# An antibody Fv against a bacterial YdhG-like domain

The starting design is an antibody Fv that rests both its heavy chain (HC) and its light chain (LC) on a bacterial YdhG-like domain-containing protein. All structures and outcomes here are computed predictions, and none has been tested experimentally.

Target: MAELKTQENDANVKKFIHEFANSEQKITDSLILLDLMEKVTGFEPKMWGPSIIGFGKYHYKSERSKQEGDWPLVGFSPRKTAISLYIYSGGANQDDLLNKLGKFKMGKGCIYVKKLSDIDPEILKKMVLSTMDFLQKKYGKLG

Starting design: VH: QITLKESGPTLVKPTQTLTLTCTVSGFSLADYAVHWIRQPPGKALEWLGVILRSGVKEYNAAFMSRLTITKDNSKNQVVLTMNNMDPVDTATYYCARSDLGEYEASYWGQGTLVTVSS VL: DIQMTQSPSSLSASVGDRVTITCKASQDIAILLAWYQQKPGKAPKLLIYDAFNRETGVPDRFSGSGYGTDFTFTISSLQPEDIATYFCQQVKSFPITFGQGTKLEIK

Backbone model:
Amino acid sequence: MAELKTQENDANVKKFIHEFANSEQKITDSLILLDLMEKVTGFEPKMWGPSIIGFGKYHYKSERSKQEGDWPLVGFSPRKTAISLYIYSGGANQDDLLNKLGKFKMGKGCIYVKKLSDIDPEILKKMVLSTMDFLQKKYGKLG
Amino acid sequence: QITLKESGPTLVKPTQTLTLTCTVSGFSLADYAVHWIRQPPGKALEWLGVILRSGVKEYNAAFMSRLTITKDNSKNQVVLTMNNMDPVDTATYYCARSDLGEYEASYWGQGTLVTVSS
Amino acid sequence: DIQMTQSPSSLSASVGDRVTITCKASQDIAILLAWYQQKPGKAPKLLIYDAFNRETGVPDRFSGSGYGTDFTFTISSLQPEDIATYFCQQVKSFPITFGQGTKLEIK
């Protein structure tokens, strides 16, 4: 029986949030992010591997490494020390949005926040939309 | 203060079933995930599987047909069962705990060497 | 399964040297990469998680960087107690997989 395949639905993702997150603050913030990203993207949340909650997908193909596969357009993970936000593509105008986002730590390809209240939700929404626009222009079909 | 300790046989004959017990102290199995990981002599670590705090399990597909992980929260024990042992399964077997919010393991048992030989 | 390939497989360096070890993933794993140290006869010890975050109590000379498929682990000034095998681990997908290790020796 293939019980452990990633499942795409809100109830399964909410169960994961309660099982994985290590504080009430991260649970609360994750539920807010879940609703926010679903509304902004129009995609239902889906588990991507053991710990990433993702919205939509695109087919990544690296010219340098010849790697390819499906990835979420945006997502997040309530990691032990911070919430990882996969909302940065390096596209046009994202640096301007980062300057307005609030308190965060920049990682390679993602942003870390200690708590959601450290960042501006309107700027977050704009970053999500900017990432989706960039990925659609670069990779075409979004799913 | 947080400890994990593997126990069980150190010598197993080919085709036999290996049963190893990980006894934990300093934390509750109802709150944390425990992994089984092995290391053949001089080789890379191989992840066997994990049992989550809820009891949900995930196995490495390479071992899935002969591997079972169970736990008893009241006894502080996680049990690995591996059927049909072969000499290539000779390895040091570890149990390890990952914290909430990660699958990297911060706490490891000392490991137990299991030799599969006739 | 995601394969993790380390380079080099072994390395000799002098005390005080900067040491660099690389890890390449067969698929994009974002930043979901950890580094472990394993001394002879001991269980592994987690040093770095999320590609660049030091675990509590890990000295500043240890650092990590990278994303996607190419990752680097650095010891800025090698100390005698750093003799060990170092290996990476991905946690992006099940099954969780490890690099084959880099054996570090002091010459």
């Amino acid at each position: 029986m293939a019980e452990l395949k990633t499942q795409e639905n809100d109830a399964n993702v909410k169960k994961f949030i309660h099982e994985f997150a290590n504080s009430e603050q991260k649970i609360t913030d994750s539920l807010i992010l879940l609703d926010l990203m679903e509304k902004v993207t129009g995609f239902e949340p889906k588990m991507w591997g053991p710990s990433i909650i993702g919205f939509g997908k695109y087919h990544y193909k690296s010219e340098r490494s010849k790697q390819e596969g499906d990835w979420p357009l945006v997502g997040f993970s309530p990691r032990k020390t911070a919430i990882s936000l996969y909302i940065y593509s390096g596209g046009a105008n994202q640096d301007d949005l980062l300057n307005k986002l609030g308190k965060f730590k920049m990682g390679k390809g993602c942003i870390y926040v200690k708590k959601l209240s450290d960042i501006d939700p309107e700027i977050l929404k704009k970053m999500v939309l900017s990432t989706m626009d960039f990925l659609q222009k670069k990779y075409g079909k979004l799913g | 203060q947080i400890t994990l300790k593997e126990s069980g046989p150190t010598l197993v004959k080919p085709t036999q079933t290996l049963t190893l017990t990980c006894t934990v102290s300093g934390f509750s199995l109802a709150d944390y995930a425990v992994h089984w990981i092995r290391q053949p002599p001089g080789k890379a670590l191989e992840w066997l599987g994990v049992i989550l705090r809820s009891g949900v399990k995930e196995y490495n597909a390479a071992f899935m047909s002969r591997l079972t992980i169970t736990k008893d929260n009241s006894k502080n024990q996680v049990v690995l069962t591996m059927n049909n042992m072969d000499p290539v399964d000779t390895a040091t077997y570890y149990c390890a705990r990952s914290d909430l919010g990660e699958y990297e393991a911060s706490y490891w048992g000392q490991g137990t060497l299991v030799t599969v030989s006739s | 399964d995601i394969q993790m390939t380390q380079s080099p497989s072994s390395l000799s360096a002098s005390v005080g040297d900067r040491v660099t070890i690389t890890c390449k993933a067969s698929q994009d794993i974002a930043i979901l990469l950890a580094w472990y140290q394993q001394k002879p006869g001991k269980a592994p010890k987690l040093l770095i998680y999320d590609a660049f975050n030091r675990e509590t109590g890990v000295p500043d000379r240890f650092s990590g960087s990278g994303y996607g498929t190419d990752f680097t682990f650095t010891i800025s000034s090698l100390q005698p107690e750093d003799i060990a095998t170092y290996f990476c681990q991905q946690v992006k997908s099940f099954p969780i997989t490890f690099g084959q290790g880099t054996k570090l020796e002091i010459k």

Numbering runs sequentially along each chain, and binder residues carry an HC or LC label. CDR-H2 gathers around target E19, on a helix. CDR-H3 lies against target F20 and offers acidic side chains to R79 and K80, on a target loop. The light chain covers the target's strand residues I52, W71 and Y112, and shares target P50 and R79 with the heavy chain.

Each round makes one or two swaps in the parent, meaning the best design so far.

## The heavy-chain loops beside the helix

In round 1, the binder bearing HC Y59F/G101P is predicted to stick far worse than the parent. HC Y59 has no steady contact, whereas HC G101 makes backbone hydrogen bonds with target F20 and K80. Proline lacks a backbone NH and restricts the loop's shape, so it is the likelier culprit. The variant has no reliable pose in which to check this.

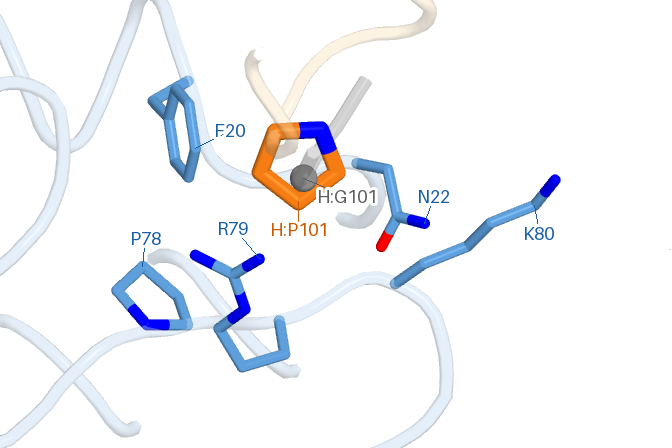
HC G101P near target F20, R79 and K80, with the old residue in gray, the new one in orange and the target in blue. Only one of the repeated predictions is pictured each time, with dashes for its possible hydrogen bonds; the text counts only contacts that most of the models share.

Round 2's variant, HC R53K/LC V91I, probably binds better, according to the prediction. Like the arginine, HC K53 lies against target E19 and hydrogen-bonds to the backbone of target H18. Its bond to E19 now comes from its own backbone. LC 91 only grazes target P50 and R79 with either side chain. These small shifts do not clearly explain the gain, and both swaps pass into the new parent.

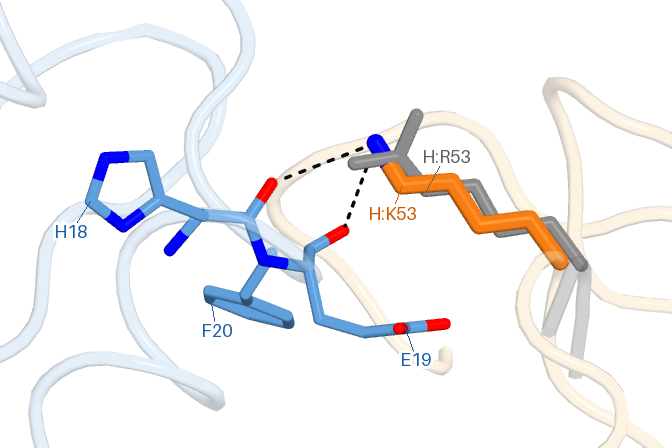
HC R53K beside target H18, E19 and F20.

Relative to this parent, round 3's HC L52Y/G101E greatly weakens the modelled association. No dependable pose emerges. In the parent, HC L52 rests on target E19 and HC G101 lies backbone to backbone with the target. Tyrosine may crowd the first site, and a glutamate side chain may not fit the second, even with positive residues nearby.

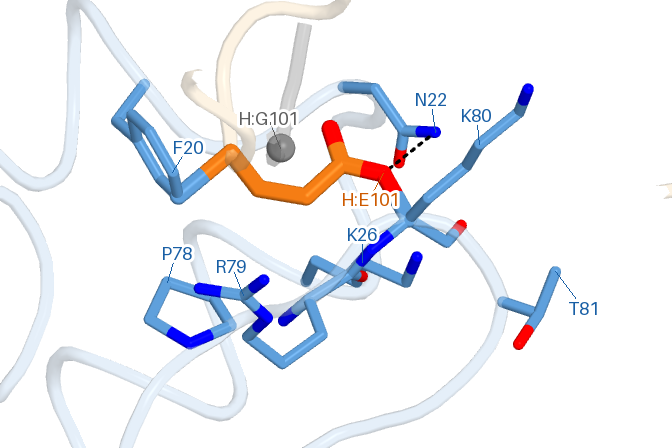
HC G101E among target F20, N22, R79 and K80.

In round 4, HC K53N/L100T seems highly unfavorable to predicted binding, and the binder cannot be placed with confidence. Asparagine may be too short to reproduce the lysine's contacts with target H18 and E19, while threonine offers less surface than leucine to target N22. Either loss could be responsible.

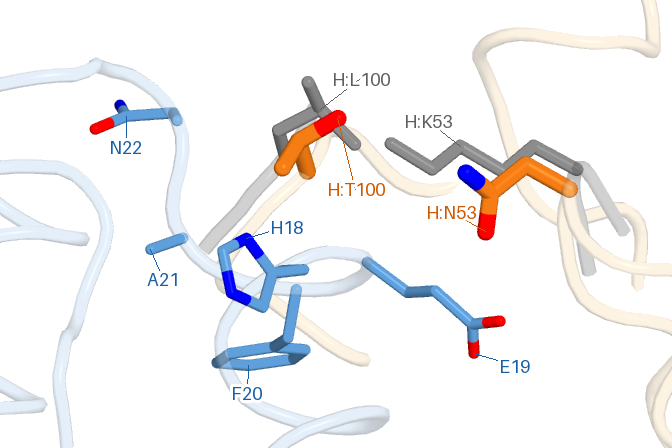
HC K53N/L100T along the target stretch from H18 to N22.

## Side chains facing the helix, loops and strands

Round 5 puts HC L52Y/LC K92L within the binding region, which strongly disfavors computed binding. The parent's HC L52 leans on target E19, and its LC K92 on target W71, but the variant's contacts are uncertain. Both variants containing HC L52Y have now fared badly, which casts suspicion on the tyrosine without isolating it.

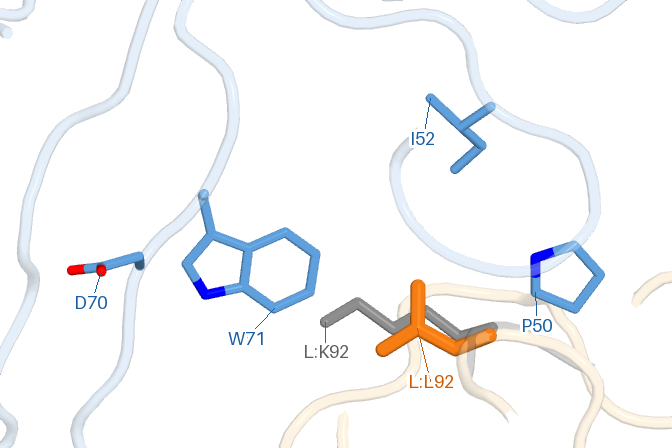
LC K92L near target P50, I52, D70 and W71.

The binder bearing LC D50S/F94G, in round 6, is expected to hold the target far less well than the parent. The swaps remove a charge that pairs with target R79 and a ring that covers target P50. Aromatic rings pack well against proline, and glycine offers no substitute. With no trustworthy pose, the two effects remain inferences.

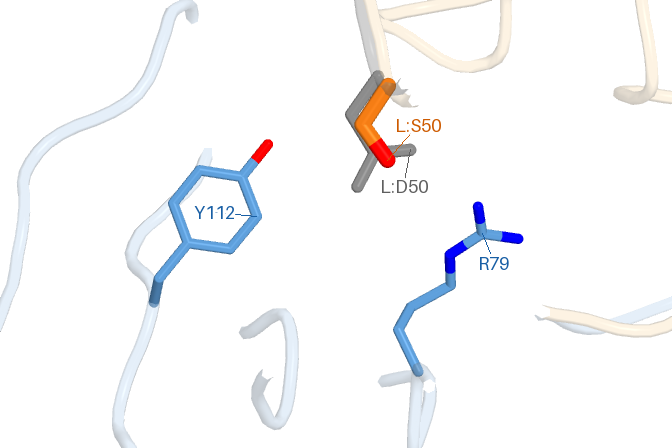
LC D50S, laid onto the parent's pose, with target R79 and Y112.

Round 7's LC I31Y/F94I variant probably binds far worse, going by the prediction, and finds no convincing placement. In the parent, LC I31 nestles against target K108, C110 and Y112, where tyrosine may be too bulky. The ring of LC F94 is also gone again, so poorer packing on target P50 is another candidate.

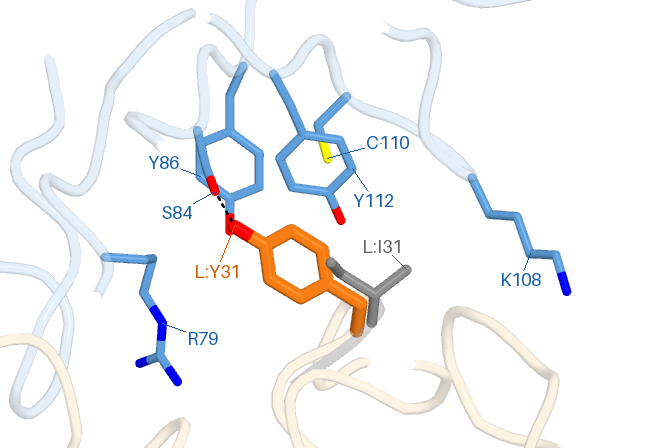
LC I31Y among target Y86, K108, C110 and Y112.

## Polar groups around target E19, T81 and R79

Compared with the parent, HC S54H/LC Q27N weakens the predicted association in round 8. HC S54 hydrogen-bonds to target E19 through both backbone and side chain. Histidine keeps a side-chain bond and adds packing but loses the backbone bond, so a small residue may fit better. LC 27 only brushes the target before and after. Elsewhere, HC E102 gains a salt bridge to target K80 and HC Y103 meets target S51, evidently without compensating.

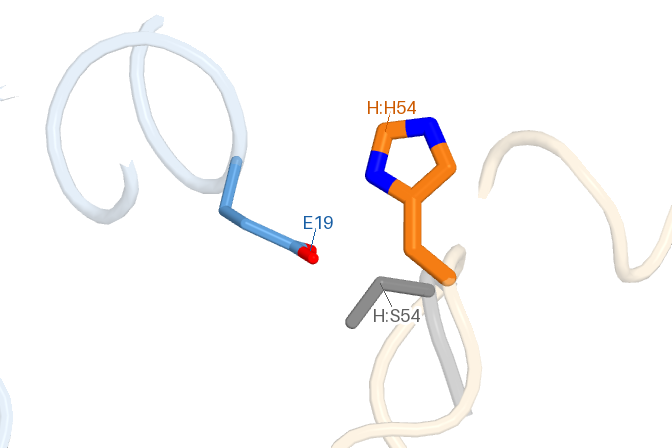
HC S54H beside target E19.

Placed in the parent in round 9, LC Y49F appears inconsequential for modelled binding. This framework residue sits against target T81 with or without its hydroxyl, suggesting that the ring supplies the contact. The parent keeps its tyrosine.

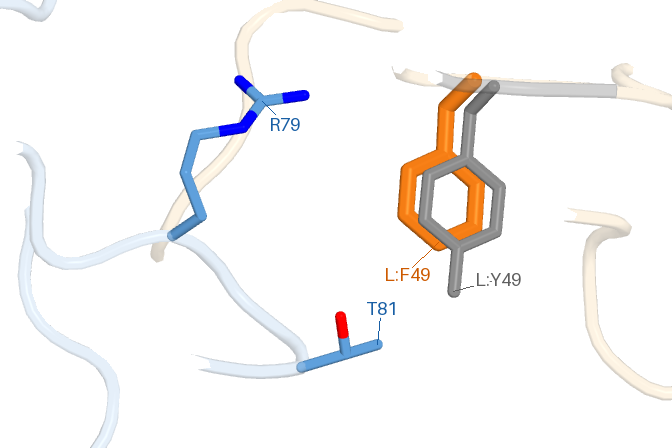
LC Y49F next to target R79 and T81.

In round 10, HC E104Q within the binding region disfavors predicted binding. Glutamine has nearly the shape of glutamate but no charge, and the salt bridge to target R79 fades to a glancing contact. HC E102 picks up a bridge to that arginine, while LC I31 loses touch with target K108. The missing charge is the simplest explanation.

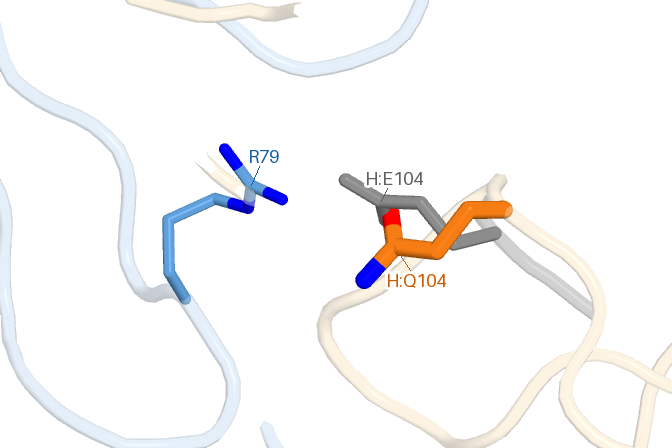
HC E104Q facing target R79.

## Packing and charge across both chains

With LC L32Y/K92M, the round 11 binder is predicted to stick worse than the parent. LC Y32 still touches target I52 and adds packing and a hydrogen bond with target Y86. LC M92 keeps target W71 and also reaches I52. LC I31, however, loses target C110. The tyrosine may be nudging its neighbour aside, but the contacts do not settle the cause. A busier interface is not necessarily a better one.

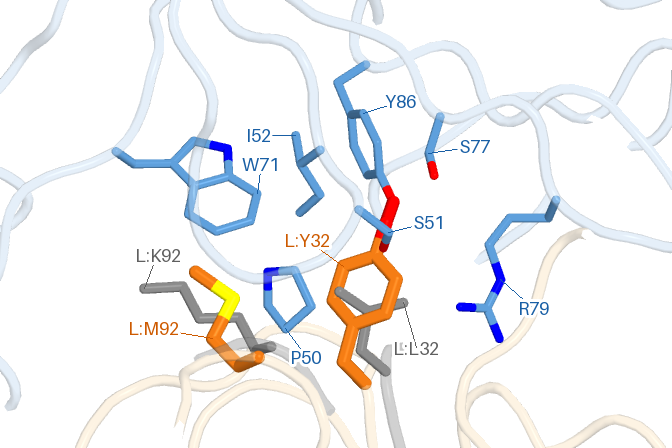
LC L32Y/K92M with target I52, W71 and Y86.

The HC E104I/LC I31L variant of round 12 most likely binds far worse, as modelled, and its pose is unresolved. Isoleucine cannot replace the salt bridge from HC E104 to target R79, echoing round 10. Leucine at LC 31 also moves a branch point beside target K108, C110 and Y112, which may add to the cost.

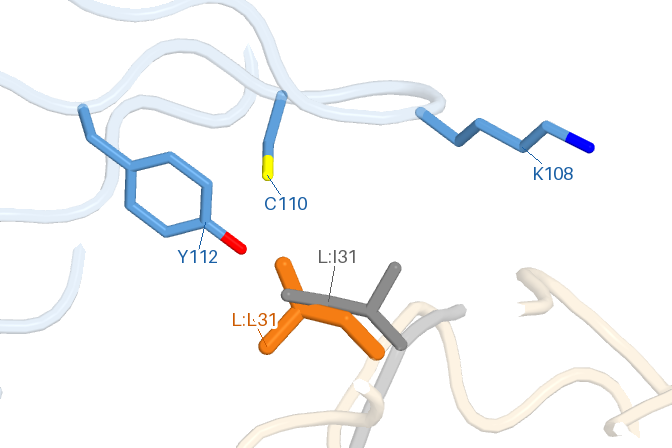
LC I31L beside target K108, C110 and Y112.

Relative to the parent, round 13's HC K53D/LC F52S sharply weakens the computed association. There is no credible pose to inspect, but chemistry suggests two problems. Aspartate puts a negative charge beside target E19, where lysine and arginine are both accommodated. Serine removes the ring that lies against target Y112.

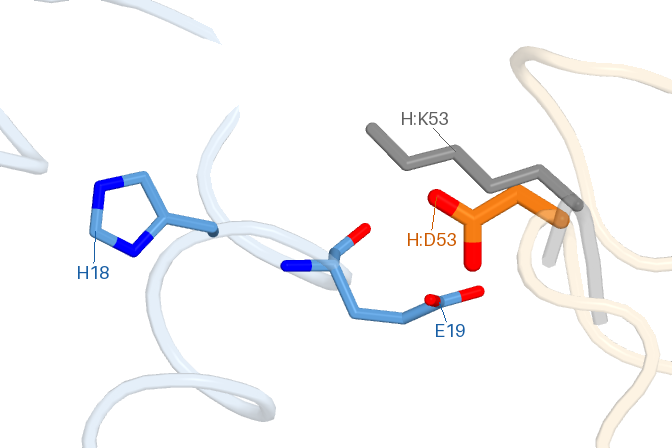
HC K53D, laid onto the parent's pose, with target H18 and E19.

In round 14, LC D50I alone seems very unfavorable to predicted binding and leaves no well-defined complex. The parent's aspartate forms a salt bridge with target R79, and isoleucine can offer that arginine neither charge nor hydrogen bonds. This single swap shows that the position matters, and suggests that LC D50S contributes to the drop in round 6.

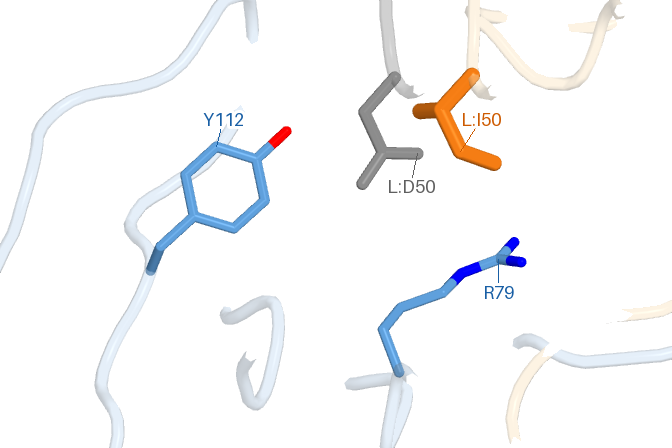
LC D50I near target R79 and Y112.

## CDR-L1 and CDR-L3 around target Y86 and P50

The binder bearing LC I31Q, in round 15, is predicted to stick better than the parent. Where isoleucine packs against target K108, C110 and Y112, glutamine hydrogen-bonds to target S84 and Y86 and lies against Y86 and Y112. Its amide plausibly satisfies hydroxyls that a hydrocarbon cannot. Nearby, LC L32 gains contact with target R79 and LC Y67 bonds to the backbone of target G109, though LC D28 leaves target Y60. This variant becomes the parent.

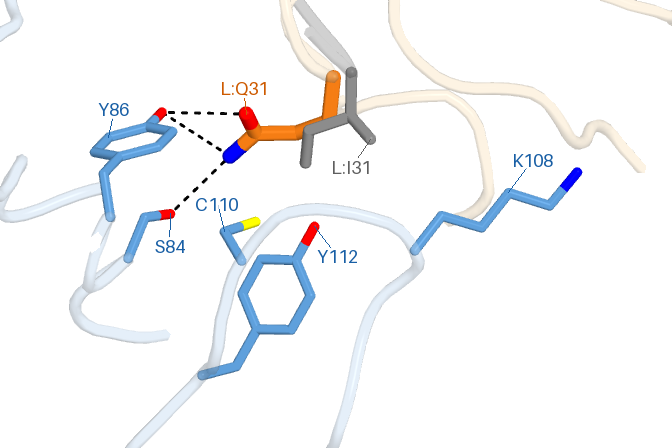
LC I31Q among target S84, Y86, K108, C110 and Y112.

Round 16's LC L32Q variant probably binds worse, by the prediction. Leucine rests on target I52 and R79. Glutamine keeps I52 and hydrogen-bonds to target S51, but gives up the packing on R79. New contacts from LC D28 to target Y60 and from LC T69 to target Q67 do not rescue it. Together with round 11, this suggests that LC 32 suits a medium-sized nonpolar residue.

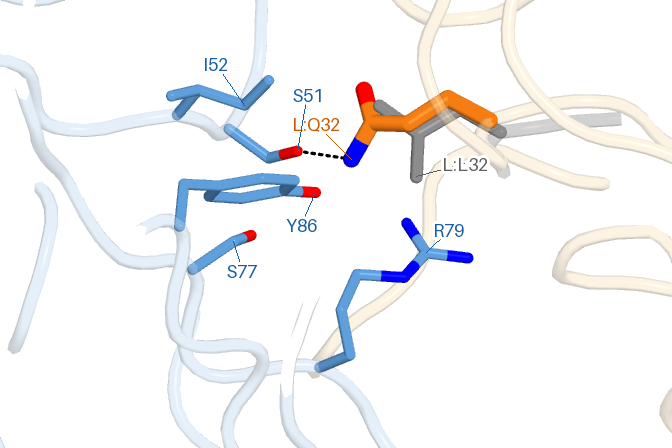
LC L32Q with target S51, I52 and R79.

In round 17, LC I91V/I96F within the binding region favors predicted binding, and both swaps are kept. LC 91 returns to valine and still only skims the target. LC I96 has no steady contact, but phenylalanine reaches target P50. That added ring is a plausible source of the gain, though it is not tested alone. CDR-H3 also adjusts: HC E102 takes over the salt bridge to target R79 from HC E104, and HC Y103 gains target S51. Meanwhile, HC S54 loses its backbone bond to target E19, and LC Q31 its packing on target Y112.

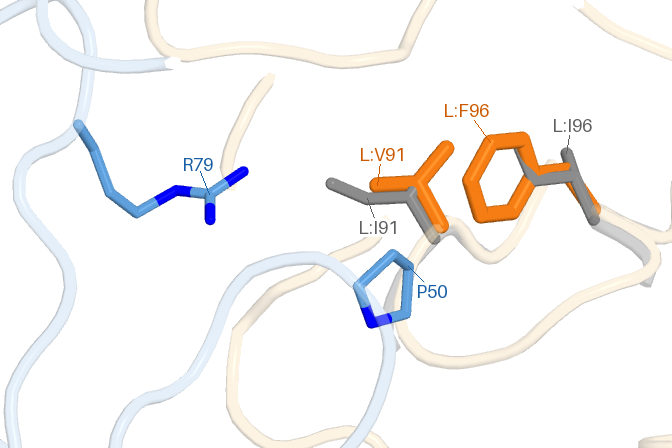
LC I91V/I96F near target P50 and R79.

## What this target wants from a binder

The best design in the series is the round 17 variant, which differs from the start by HC R53K, LC I31Q and LC I96F. It is predicted to bind far better than the start, with a confidently modelled interface.

Final design: VH: QITLKESGPTLVKPTQTLTLTCTVSGFSLADYAVHWIRQPPGKALEWLGVILKSGVKEYNAAFMSRLTITKDNSKNQVVLTMNNMDPVDTATYYCARSDLGEYEASYWGQGTLVTVSS VL: DIQMTQSPSSLSASVGDRVTITCKASQDIAQLLAWYQQKPGKAPKLLIYDAFNRETGVPDRFSGSGYGTDFTFTISSLQPEDIATYFCQQVKSFPFTFGQGTKLEIK

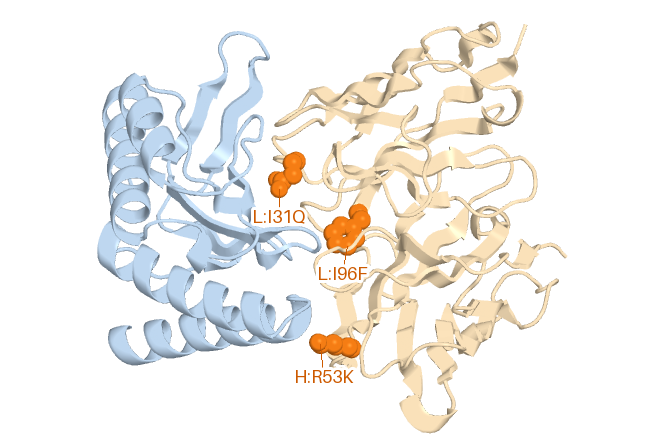
The whole final complex, with the target in pale blue, the binder in pale orange and side chains that differ from the start as orange spheres.

The predictions favor acidic partners for target R79 and K80. LC D50 is the clearest case, joined in the final design by HC D99, HC E102 and LC E55. Glutamate is also preferred at HC 104 in the parent where it is tested, although its salt bridge is absent from the final design.

At the helix, they favor leucine at HC 52, a long positive side chain at HC 53 and a small hydrogen-bonding one at HC 54, all around target E19. Glycine at HC 101 appears to let the backbone approach target F20 and K80.

Around target P50, the favored design has aromatic rings at HC 103, LC 94 and LC 96. Along the strands, it has glutamine at LC 31 for target S84 and Y86, leucine at LC 32 for target I52, lysine at LC 92 for target W71 and phenylalanine at LC 52 for target Y112. Either tyrosine or phenylalanine serves at LC 49.

The predictions argue against removing acids near target R79 or making LC 32 polar. Paired swaps warn, less specifically, against replacing HC G101, putting an acid beside target E19, introducing tyrosine at HC 52 or LC 31, and stripping the rings that cover target P50 and Y112.